Binder surface on a bacterial aminomethyltransferase

The binder covers a mixed surface on its target, a bacterial aminomethyltransferase: a greasy patch of isoleucine, valine and methionine beside a polar rim rich in arginine. The enzyme belongs to the glycine cleavage system. The binder is a 64-residue, mostly helical minibinder. Structures and binding outcomes alike are computed; none has been measured at the bench.

Target sequence: MLDTTSTLKRTPFYARHLALGAKMVPFAGFEMPIQYEGIVAEHRAVRGGVGVFDVSHMGEIRLRGPGAKAYANRLVTNEVATVPEGKAVYTPMCLESGGIVDDLLVYASGRDRLLVVNAANFEKDLAWIRAHAPSDVTVQDENEDTAQLAVQGPGAEAVLARLYGDRVKSLEFYTFFEEGSGRDWRLVSRTGYTGEDGFEVYVRPSRALETWDRIFEAGAPALIRPIGLGARDTLRLEMGYCLYGNDIDETTNPLEAGLAWTVRFDKEDFIGKQPLVAAQRDGVGRKLVGLVLDGERIPRHGFEVSAQGRAVGTVTSGSMGISIGKPVAMAYTDKDHTRRGLKLEVRTRGQETPATVTGRPMYTMGSVRAPKPRRAE

Starting binder sequence: MTEEEFEKMSTDELVKIILNSKDGELDFLEQDGIIKILDERLDDDDPDYKKAVKKFKDYLKKHD

Predicted structure:
Amino acid sequence: MLDTTSTLKRTPFYARHLALGAKMVPFAGFEMPIQYEGIVAEHRAVRGGVGVFDVSHMGEIRLRGPGAKAYANRLVTNEVATVPEGKAVYTPMCLESGGIVDDLLVYASGRDRLLVVNAANFEKDLAWIRAHAPSDVTVQDENEDTAQLAVQGPGAEAVLARLYGDRVKSLEFYTFFEEGSGRDWRLVSRTGYTGEDGFEVYVRPSRALETWDRIFEAGAPALIRPIGLGARDTLRLEMGYCLYGNDIDETTNPLEAGLAWTVRFDKEDFIGKQPLVAAQRDGVGRKLVGLVLDGERIPRHGFEVSAQGRAVGTVTSGSMGISIGKPVAMAYTDKDHTRRGLKLEVRTRGQETPATVTGRPMYTMGSVRAPKPRRAE
Amino acid sequence: MTEEEFEKMSTDELVKIILNSKDGELDFLEQDGIIKILDERLDDDDPDYKKAVKKFKDYLKKHD
């Protein structure tokens, strides 16, 4: 931690975090709550009830103009141009090499495409997007015009339906609605990062504290809790969700990271397509897998993964799995050591801990409303 | 306390802090942070390491 708090940004919710006694830490240039009550209690409040996260440190970039849909489609690997109004799409954005610049959400709002990007990558992403923008596309930085909350857990629908009506109940997974204009604008999406049912709420900063307060009032019967970045990380890790900078970066392509489902090779063109086509044809040399450990040692970023004494991979994320009850990790392992059920070891300082390769998610009891895949006909 | 502050402490000090803590005195971050540092210093069969990890796992169970 090289930065001081005197140079850090604050979200519109900063005063609420202090009033709730949050432990504040530097994160991605912001003072952010790492926890309030404590990570274990917060994690469990989300899994069994409902919690509210300040995620206003995320970045917002809007593409406008006649070319906005086509440009968004060229920037990212997934299909974002022809999707229905009100669709949210998770997607990598890649370099020409196929390496991942960032992973992000794209919201299909009329002719616009609203990109919601990771906080730590905002400046890099904005520069990349501007550098490639055609003349008929305006790239608008909306970061300081947007406050964002996540409301997550099996109780989230009831809380938000009390505030915003039955439209909330009608939202499908990865869809959204917008209402109001100007300072009264609001976007509500059925999206999250927890493995639970839940929503993300976007408002203007002038409406942020009111929105926070109304969510807590509506959630009081459900014992709603404020949730920090610590529990956000433990929740996403149990789901095997990628964290940029840990599990993926510019040296990683989507096929290696288990994100092949986000790559629409049938698109005529997108940045990074040619290397990804080659990787699909030839296979990748490593894949990101989930691990559950059967020992005491907690896996950490950079620990070695081994098979029969031979190095086969590296841990990218690891922690105690609070709901799983065992240490969990994500790791890249070579192509011969990726099969579910395979027994491996996680190693540090010559100490080996037994591990089993799992699918992602490692935690399968979440309430998230992902659609069941349709069988091919 | 921060992970940087813990890194400056001796193994004996860290073990004493975690093993002697009262219920609720150390949170998840502090215990996980101490164990992360002990991972770099103690072997799996070290009695202090085993006790520290057990303390943490017991803490997790109490918040179930």

In the starting model, binder Phe28 and Leu29 sit on the greasy patch, around target Ile34, Ile39, Val40 and Ile322. Binder Asp32, Asp39, Asp43 and Asp44 face target Arg297, Arg300 and Arg349. The last helix of the binder runs past target Glu296, Val40 and Arg44. Each round below is compared with the template, meaning the best design so far.

Round 1. The mutation evaluated is p.Asp43Phe, and this binder is predicted to bind much more weakly than the template. Asp43 lies in a binder loop, where it forms a salt bridge with target Arg349 and packs against target Gln351. With Phe43 the model no longer places the binder reliably, so no new contacts can be read. A likely reason is that phenylalanine has no charge to pair with Arg349. The template stays unchanged.

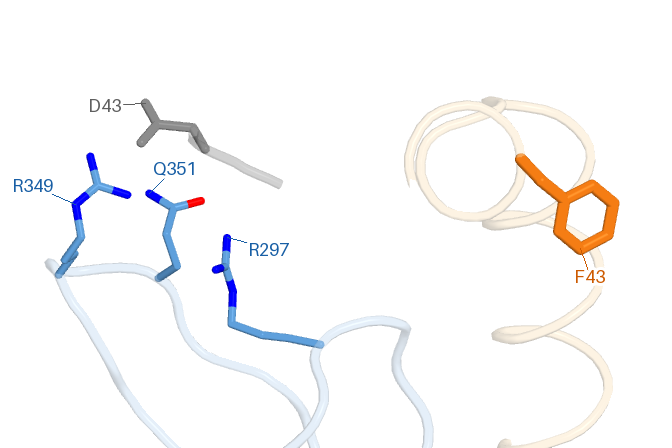
Close-up of p.Asp43Phe laid onto the earlier design's pose, with the old side chain in gray, the new one in orange and target Arg297, Arg349 and Gln351 in blue. The close-ups each come from a single predicted structure, whose polar contacts are dashed; the discussion ignores those that don't recur across predictions.

Round 2. In the variant carrying p.Met1Lys, p.Asp27Thr and p.Leu42Trp, the bond with the target is predicted to be much weaker than in the template. In the template, Met1 only grazes target Lys23, the loop residue Asp27 hydrogen-bonds to target Gln35, and Leu42 uses its backbone to hydrogen-bond to target Arg297 and Arg349. None of the three replacements has a dependable modelled position. The bulk of Trp42 may disturb this closely held loop, but the round cannot separate the three mutations. The template is kept.

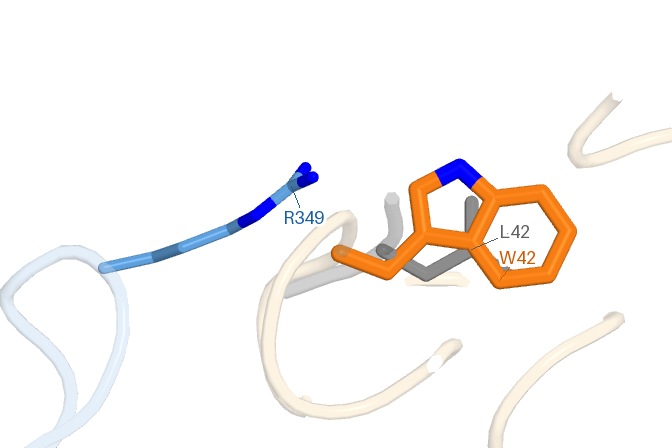
Close-up of p.Leu42Trp with target Arg349.

Round 3. For p.Glu4Arg, p.Asp44Asn and p.His63Phe together, the reading is a probable large loss in predicted affinity. Glu4, in the first helix, has no steady contact with the target. Asp44 forms a salt bridge with target Arg297, and packs against target Gln351 while its backbone hydrogen-bonds there. His63, in the last helix, packs on target Val40 and hydrogen-bonds to target Arg44 through its backbone. The variant's placement is too uncertain to show what replaces these contacts. Asn44 is neutral and cannot keep the salt bridge, which may contribute. The template carries on as before.

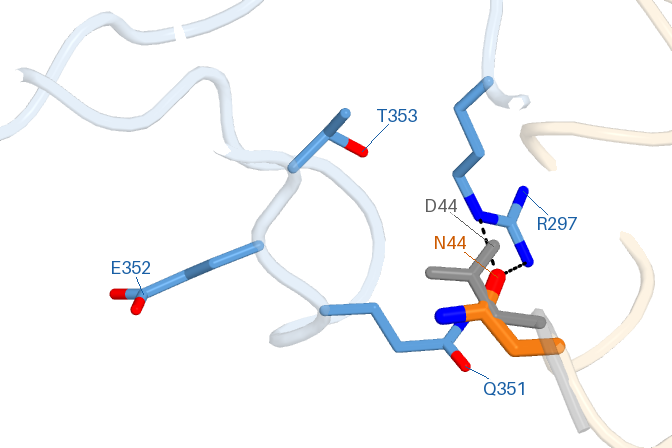
Close-up of p.Asp44Asn with target Arg297, Gln351, Glu352 and Thr353.

Round 4. The pair p.Arg41Glu and p.Lys57Arg is evaluated next, and this binder is predicted to bind more weakly than the template. Arg41 scarcely meets target Arg349, whereas Glu41 hydrogen-bonds to it through its backbone. Arg57 keeps the salt bridge that Lys57 makes with target Glu296, then adds packing on target Met320 and a hydrogen bond to the backbone of target Gly295. Elsewhere, binder Asp39 loses its salt bridges with target Arg297 and Arg300. Contacts are both won and lost, and they do not settle why the prediction falls. The template is not replaced.

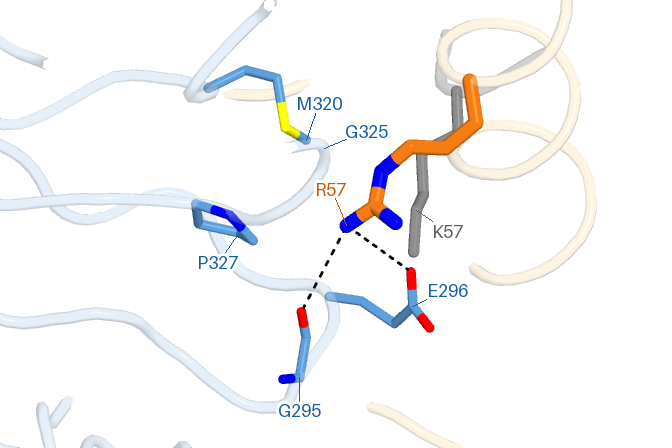
Close-up of p.Lys57Arg with target Gly295, Glu296, Met320, Gly325 and Pro327.

Round 5. In the p.Phe28Leu, p.Leu29Met and p.Glu40Ser variant, the bond with the target is predicted to be much weaker than in the template. Phe28 packs on target Ile39, Val40 and Ile322, and its neighbor Leu29 on target Ile34 and Ile39. Glu40, farther along the same helix, hydrogen-bonds to target Arg349 through its backbone. The new side chains have no trustworthy modelled positions. Leu28 is smaller than phenylalanine and lacks its ring, so it may fill the greasy patch less well, though the share of each mutation is unknown. The template stands.

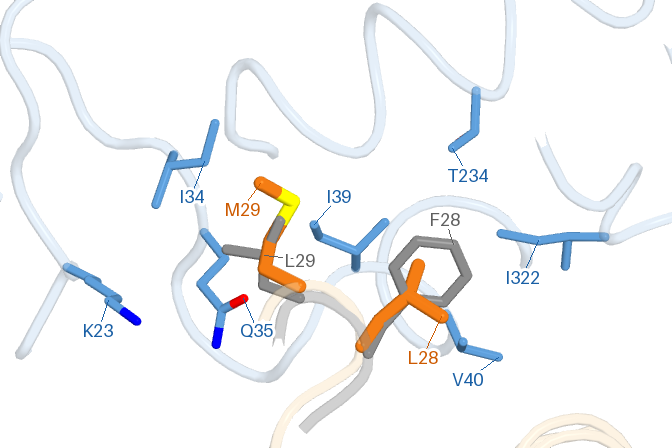
Close-up of p.Phe28Leu and p.Leu29Met with target Lys23, Ile34, Gln35, Ile39, Val40, Thr234 and Ile322.

Round 6. For p.Asp32Gln, the reading is a probable gain in predicted affinity. Asp32, in the central helix, forms a salt bridge with target Arg300 and a backbone hydrogen bond to the same residue. Gln32 gives these up; it packs on target Ile298 and hydrogen-bonds to target Ser319 and to the backbone of target Met320. Nearby, binder Phe28 also reaches Met320, and binder Glu3 takes up a salt bridge with Arg300. A neutral, polar side chain probably suits this mixed spot better than a charged one. The variant becomes the new template.

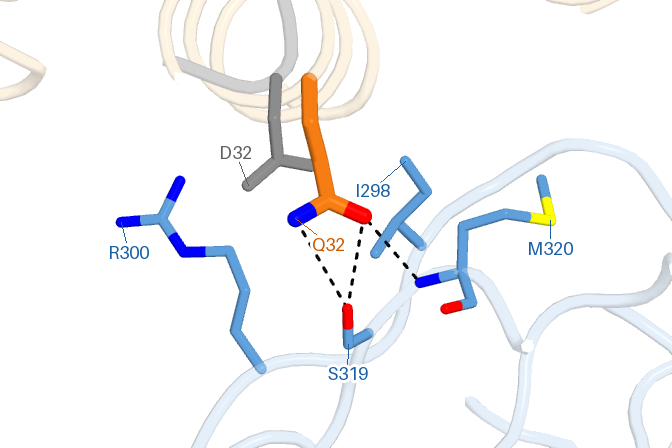
Close-up of p.Asp32Gln with target Ile298, Arg300, Ser319 and Met320.

Round 7. With p.Glu40Asp and p.His63Thr evaluated together, this binder is predicted to bind more strongly than the template. In the current template, Glu40 forms a salt bridge with target Arg300, packs on target Thr348 and hydrogen-bonds to target Arg349 through its backbone. Asp40 keeps the salt bridge and the backbone bond but loses the packing. His63 touches target Val40 and Arg44, while Thr63 has no steady contact. The salt bridge from binder Glu3 to Arg300 also disappears. The listed contacts become fewer, so they do not explain the gain. Both mutations enter the template.

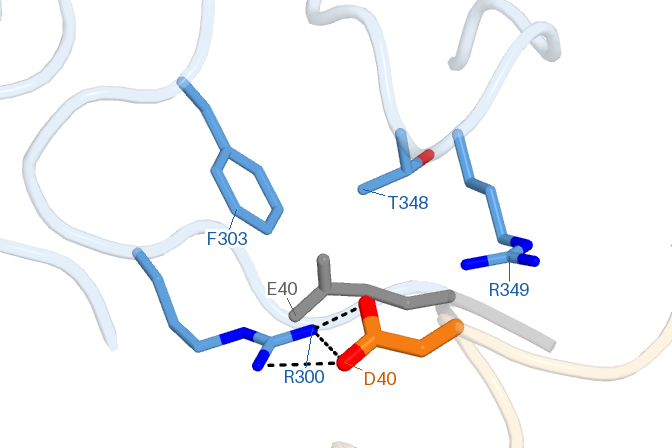
Close-up of p.Glu40Asp with target Arg300, Phe303, Thr348 and Arg349.

Round 8. In the p.Glu7Lys, p.Tyr49Trp and p.Asp64Thr variant, the bond with the target is predicted to be much weaker than in the template. Position 7 has no steady target contact before or after. Tyr49 only brushes target Glu296 and Arg297, whereas Trp49 packs on both. At the tail, Asp64 packs on target Arg44, but Thr64 hardly reaches it. Binder Asp39 regains salt bridges with target Arg297 and Arg300. Losing a negative charge beside Arg44 may hurt, but the three mutations are not separated. The template does not change.

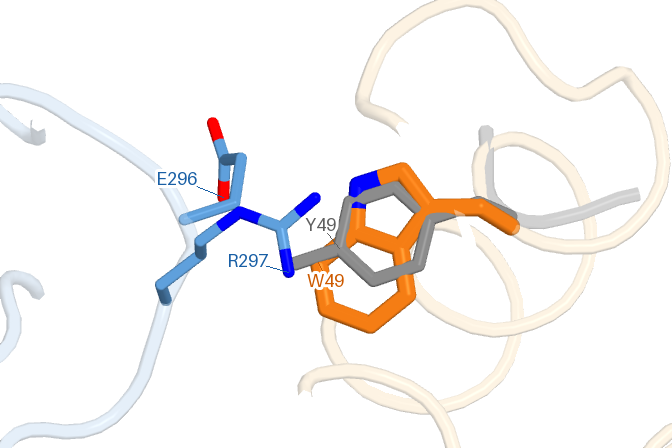
Close-up of p.Tyr49Trp with target Glu296 and Arg297.

Round 9. For p.Glu5Asp, the reading is probably no real difference in predicted affinity. Position 5 lies in the first helix, and neither glutamate nor aspartate makes a steady contact with the target. The mutation also keeps the negative charge, so a flat result is unsurprising. The template is retained with Glu5.

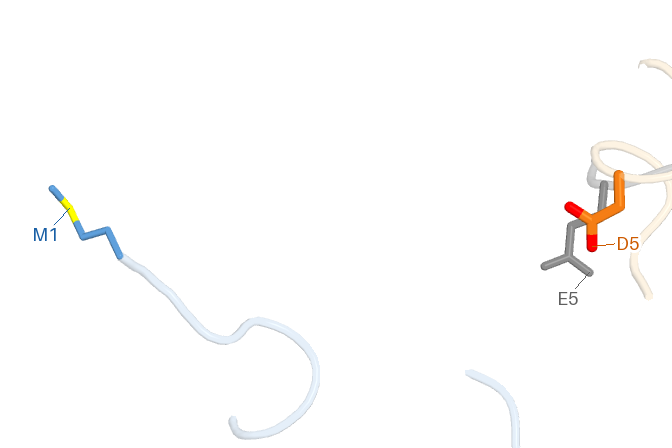
Close-up of p.Glu5Asp with target Met1.

Round 10. The pair p.Phe28Pro and p.Leu29Lys is evaluated, and this binder is predicted to bind much more weakly than the template. Phe28 now packs on target Ile39, Val40, Met320 and Ile322, and Leu29 still sits on target Ile34 and Ile39. The variant has no reliable modelled placement. Together the mutations remove an aromatic ring and set a charge against a greasy surface, a plausible cause of the loss, although neither is tested alone. The template remains in place.

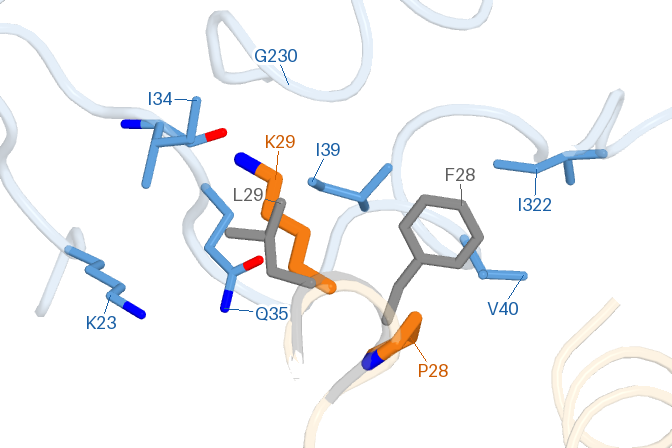
Close-up of p.Phe28Pro and p.Leu29Lys laid onto the earlier design's pose, with target Lys23, Ile34, Gln35, Ile39, Val40, Gly230 and Ile322.

Round 11. In the p.Lys36Gln and p.Asp39Gln variant, the bond with the target is predicted to be weaker than in the template. Lys36 packs on target Ile298 and Arg300 and hydrogen-bonds to Arg300 through its backbone. Gln36 keeps the packing and gains side-chain hydrogen bonds to the backbones of target Ile298 and Pro299. Gln39 preserves Asp39's contacts with target Arg297 and Ile298 and adds packing on target Thr348. Binder Asp27 loses its hydrogen bond to target Gln35. Most listed contacts persist or grow, so the decline is not clearly explained. The template is unaltered.

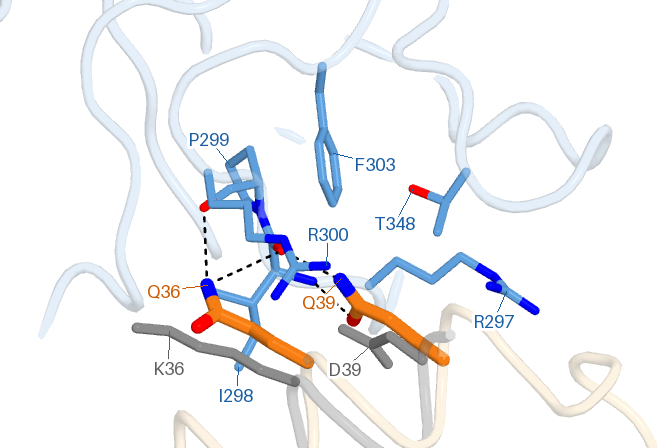
Close-up of p.Asp39Gln and p.Lys36Gln with target Arg297, Ile298, Pro299, Arg300, Phe303 and Thr348.

Round 12. For p.Asp44Gln with p.Lys57His, the reading is a probable large loss in predicted affinity. Gln44 keeps the backbone hydrogen bond to target Gln351 but loses Asp44's salt bridge with target Arg297. His57 holds target Glu296 by a hydrogen bond where Lys57 has a salt bridge. Binder Asp39 gains a salt bridge with Arg297, evidently without making up the difference. Weaker charge pairing at both sites is a reasonable suspect, but the two cannot be separated. The template is carried forward as it was.

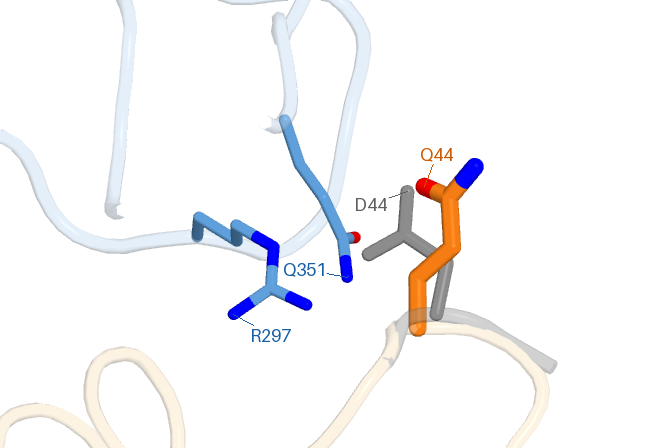
Close-up of p.Asp44Gln with target Arg297 and Gln351.

Round 13. With p.Lys36Val, p.Asp39Gln and p.Leu60Ile evaluated together, this binder is predicted to bind more strongly than the template. Val36 still packs on target Ile298 and Arg300, without the backbone hydrogen bond. Gln39 repeats Asp39's contacts with target Arg297 and Ile298. In the last helix, Ile60 keeps Leu60's packing on target Met320 and backbone bond to target Arg44, and adds packing on target Val40. Binder Asp40 loses its salt bridge with Arg300. Extra greasy contact may help, but no single mutation can claim the gain. All three enter the template.

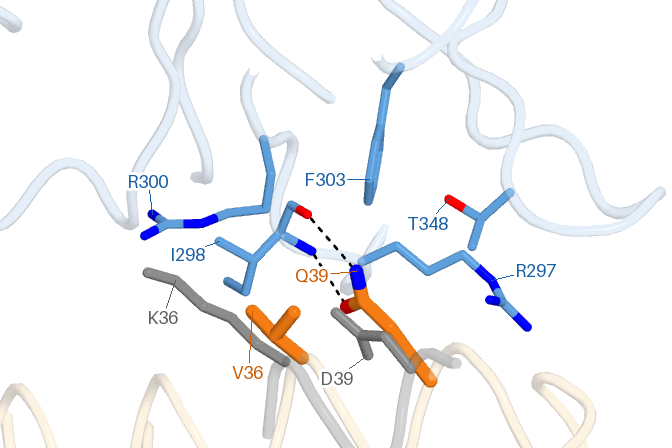
Close-up of p.Asp39Gln and p.Lys36Val with target Arg297, Ile298, Arg300, Phe303 and Thr348.

This template is the overall best design. It differs from the start at positions 32, 36, 39, 40, 60 and 63, and is predicted to bind far more strongly than the starting binder.

Best binder sequence: MTEEEFEKMSTDELVKIILNSKDGELDFLEQQGIIVILQDRLDDDDPDYKKAVKKFKDYIKKTD

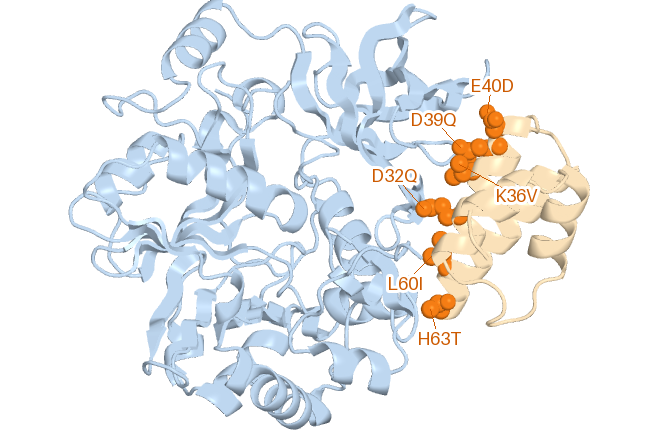
The whole final complex, with the target in pale blue, the binder in pale orange and the side chains that differ from the start as orange spheres.

What this target wants from a binder, as far as the predictions show, is a greasy anchor flanked by well-placed charge. They favor Phe28 and Leu29 against target Ile34, Ile39, Val40 and Ile322; both tested replacement pairs at these positions fare much worse. Asp43 is the clearest charged position, since its change to phenylalanine is tested alone. Asp44 also appears worth keeping opposite target Arg297: both neutral replacements come with large predicted losses, though always alongside other mutations. Lys57 is favored opposite target Glu296, with the same doubt.

Negative charge is not needed everywhere along the arginine rim. Gln32, tested alone, is favored over aspartate where it meets target Ile298, Ser319 and Met320. Gln39 appears in one weaker and one stronger variant, so its own effect is open. Val36 and Ile60 belong to a favored combination, as do Asp40 and Thr63, but their separate shares are unknown. Position 5, away from the steady contacts, tolerates a like-charged swap.

The predictions advise against putting proline or charge into the greasy anchor, and against giving up the acids at 43 and 44. They also caution against counting contacts: some variants gain them and are still predicted to bind more weakly.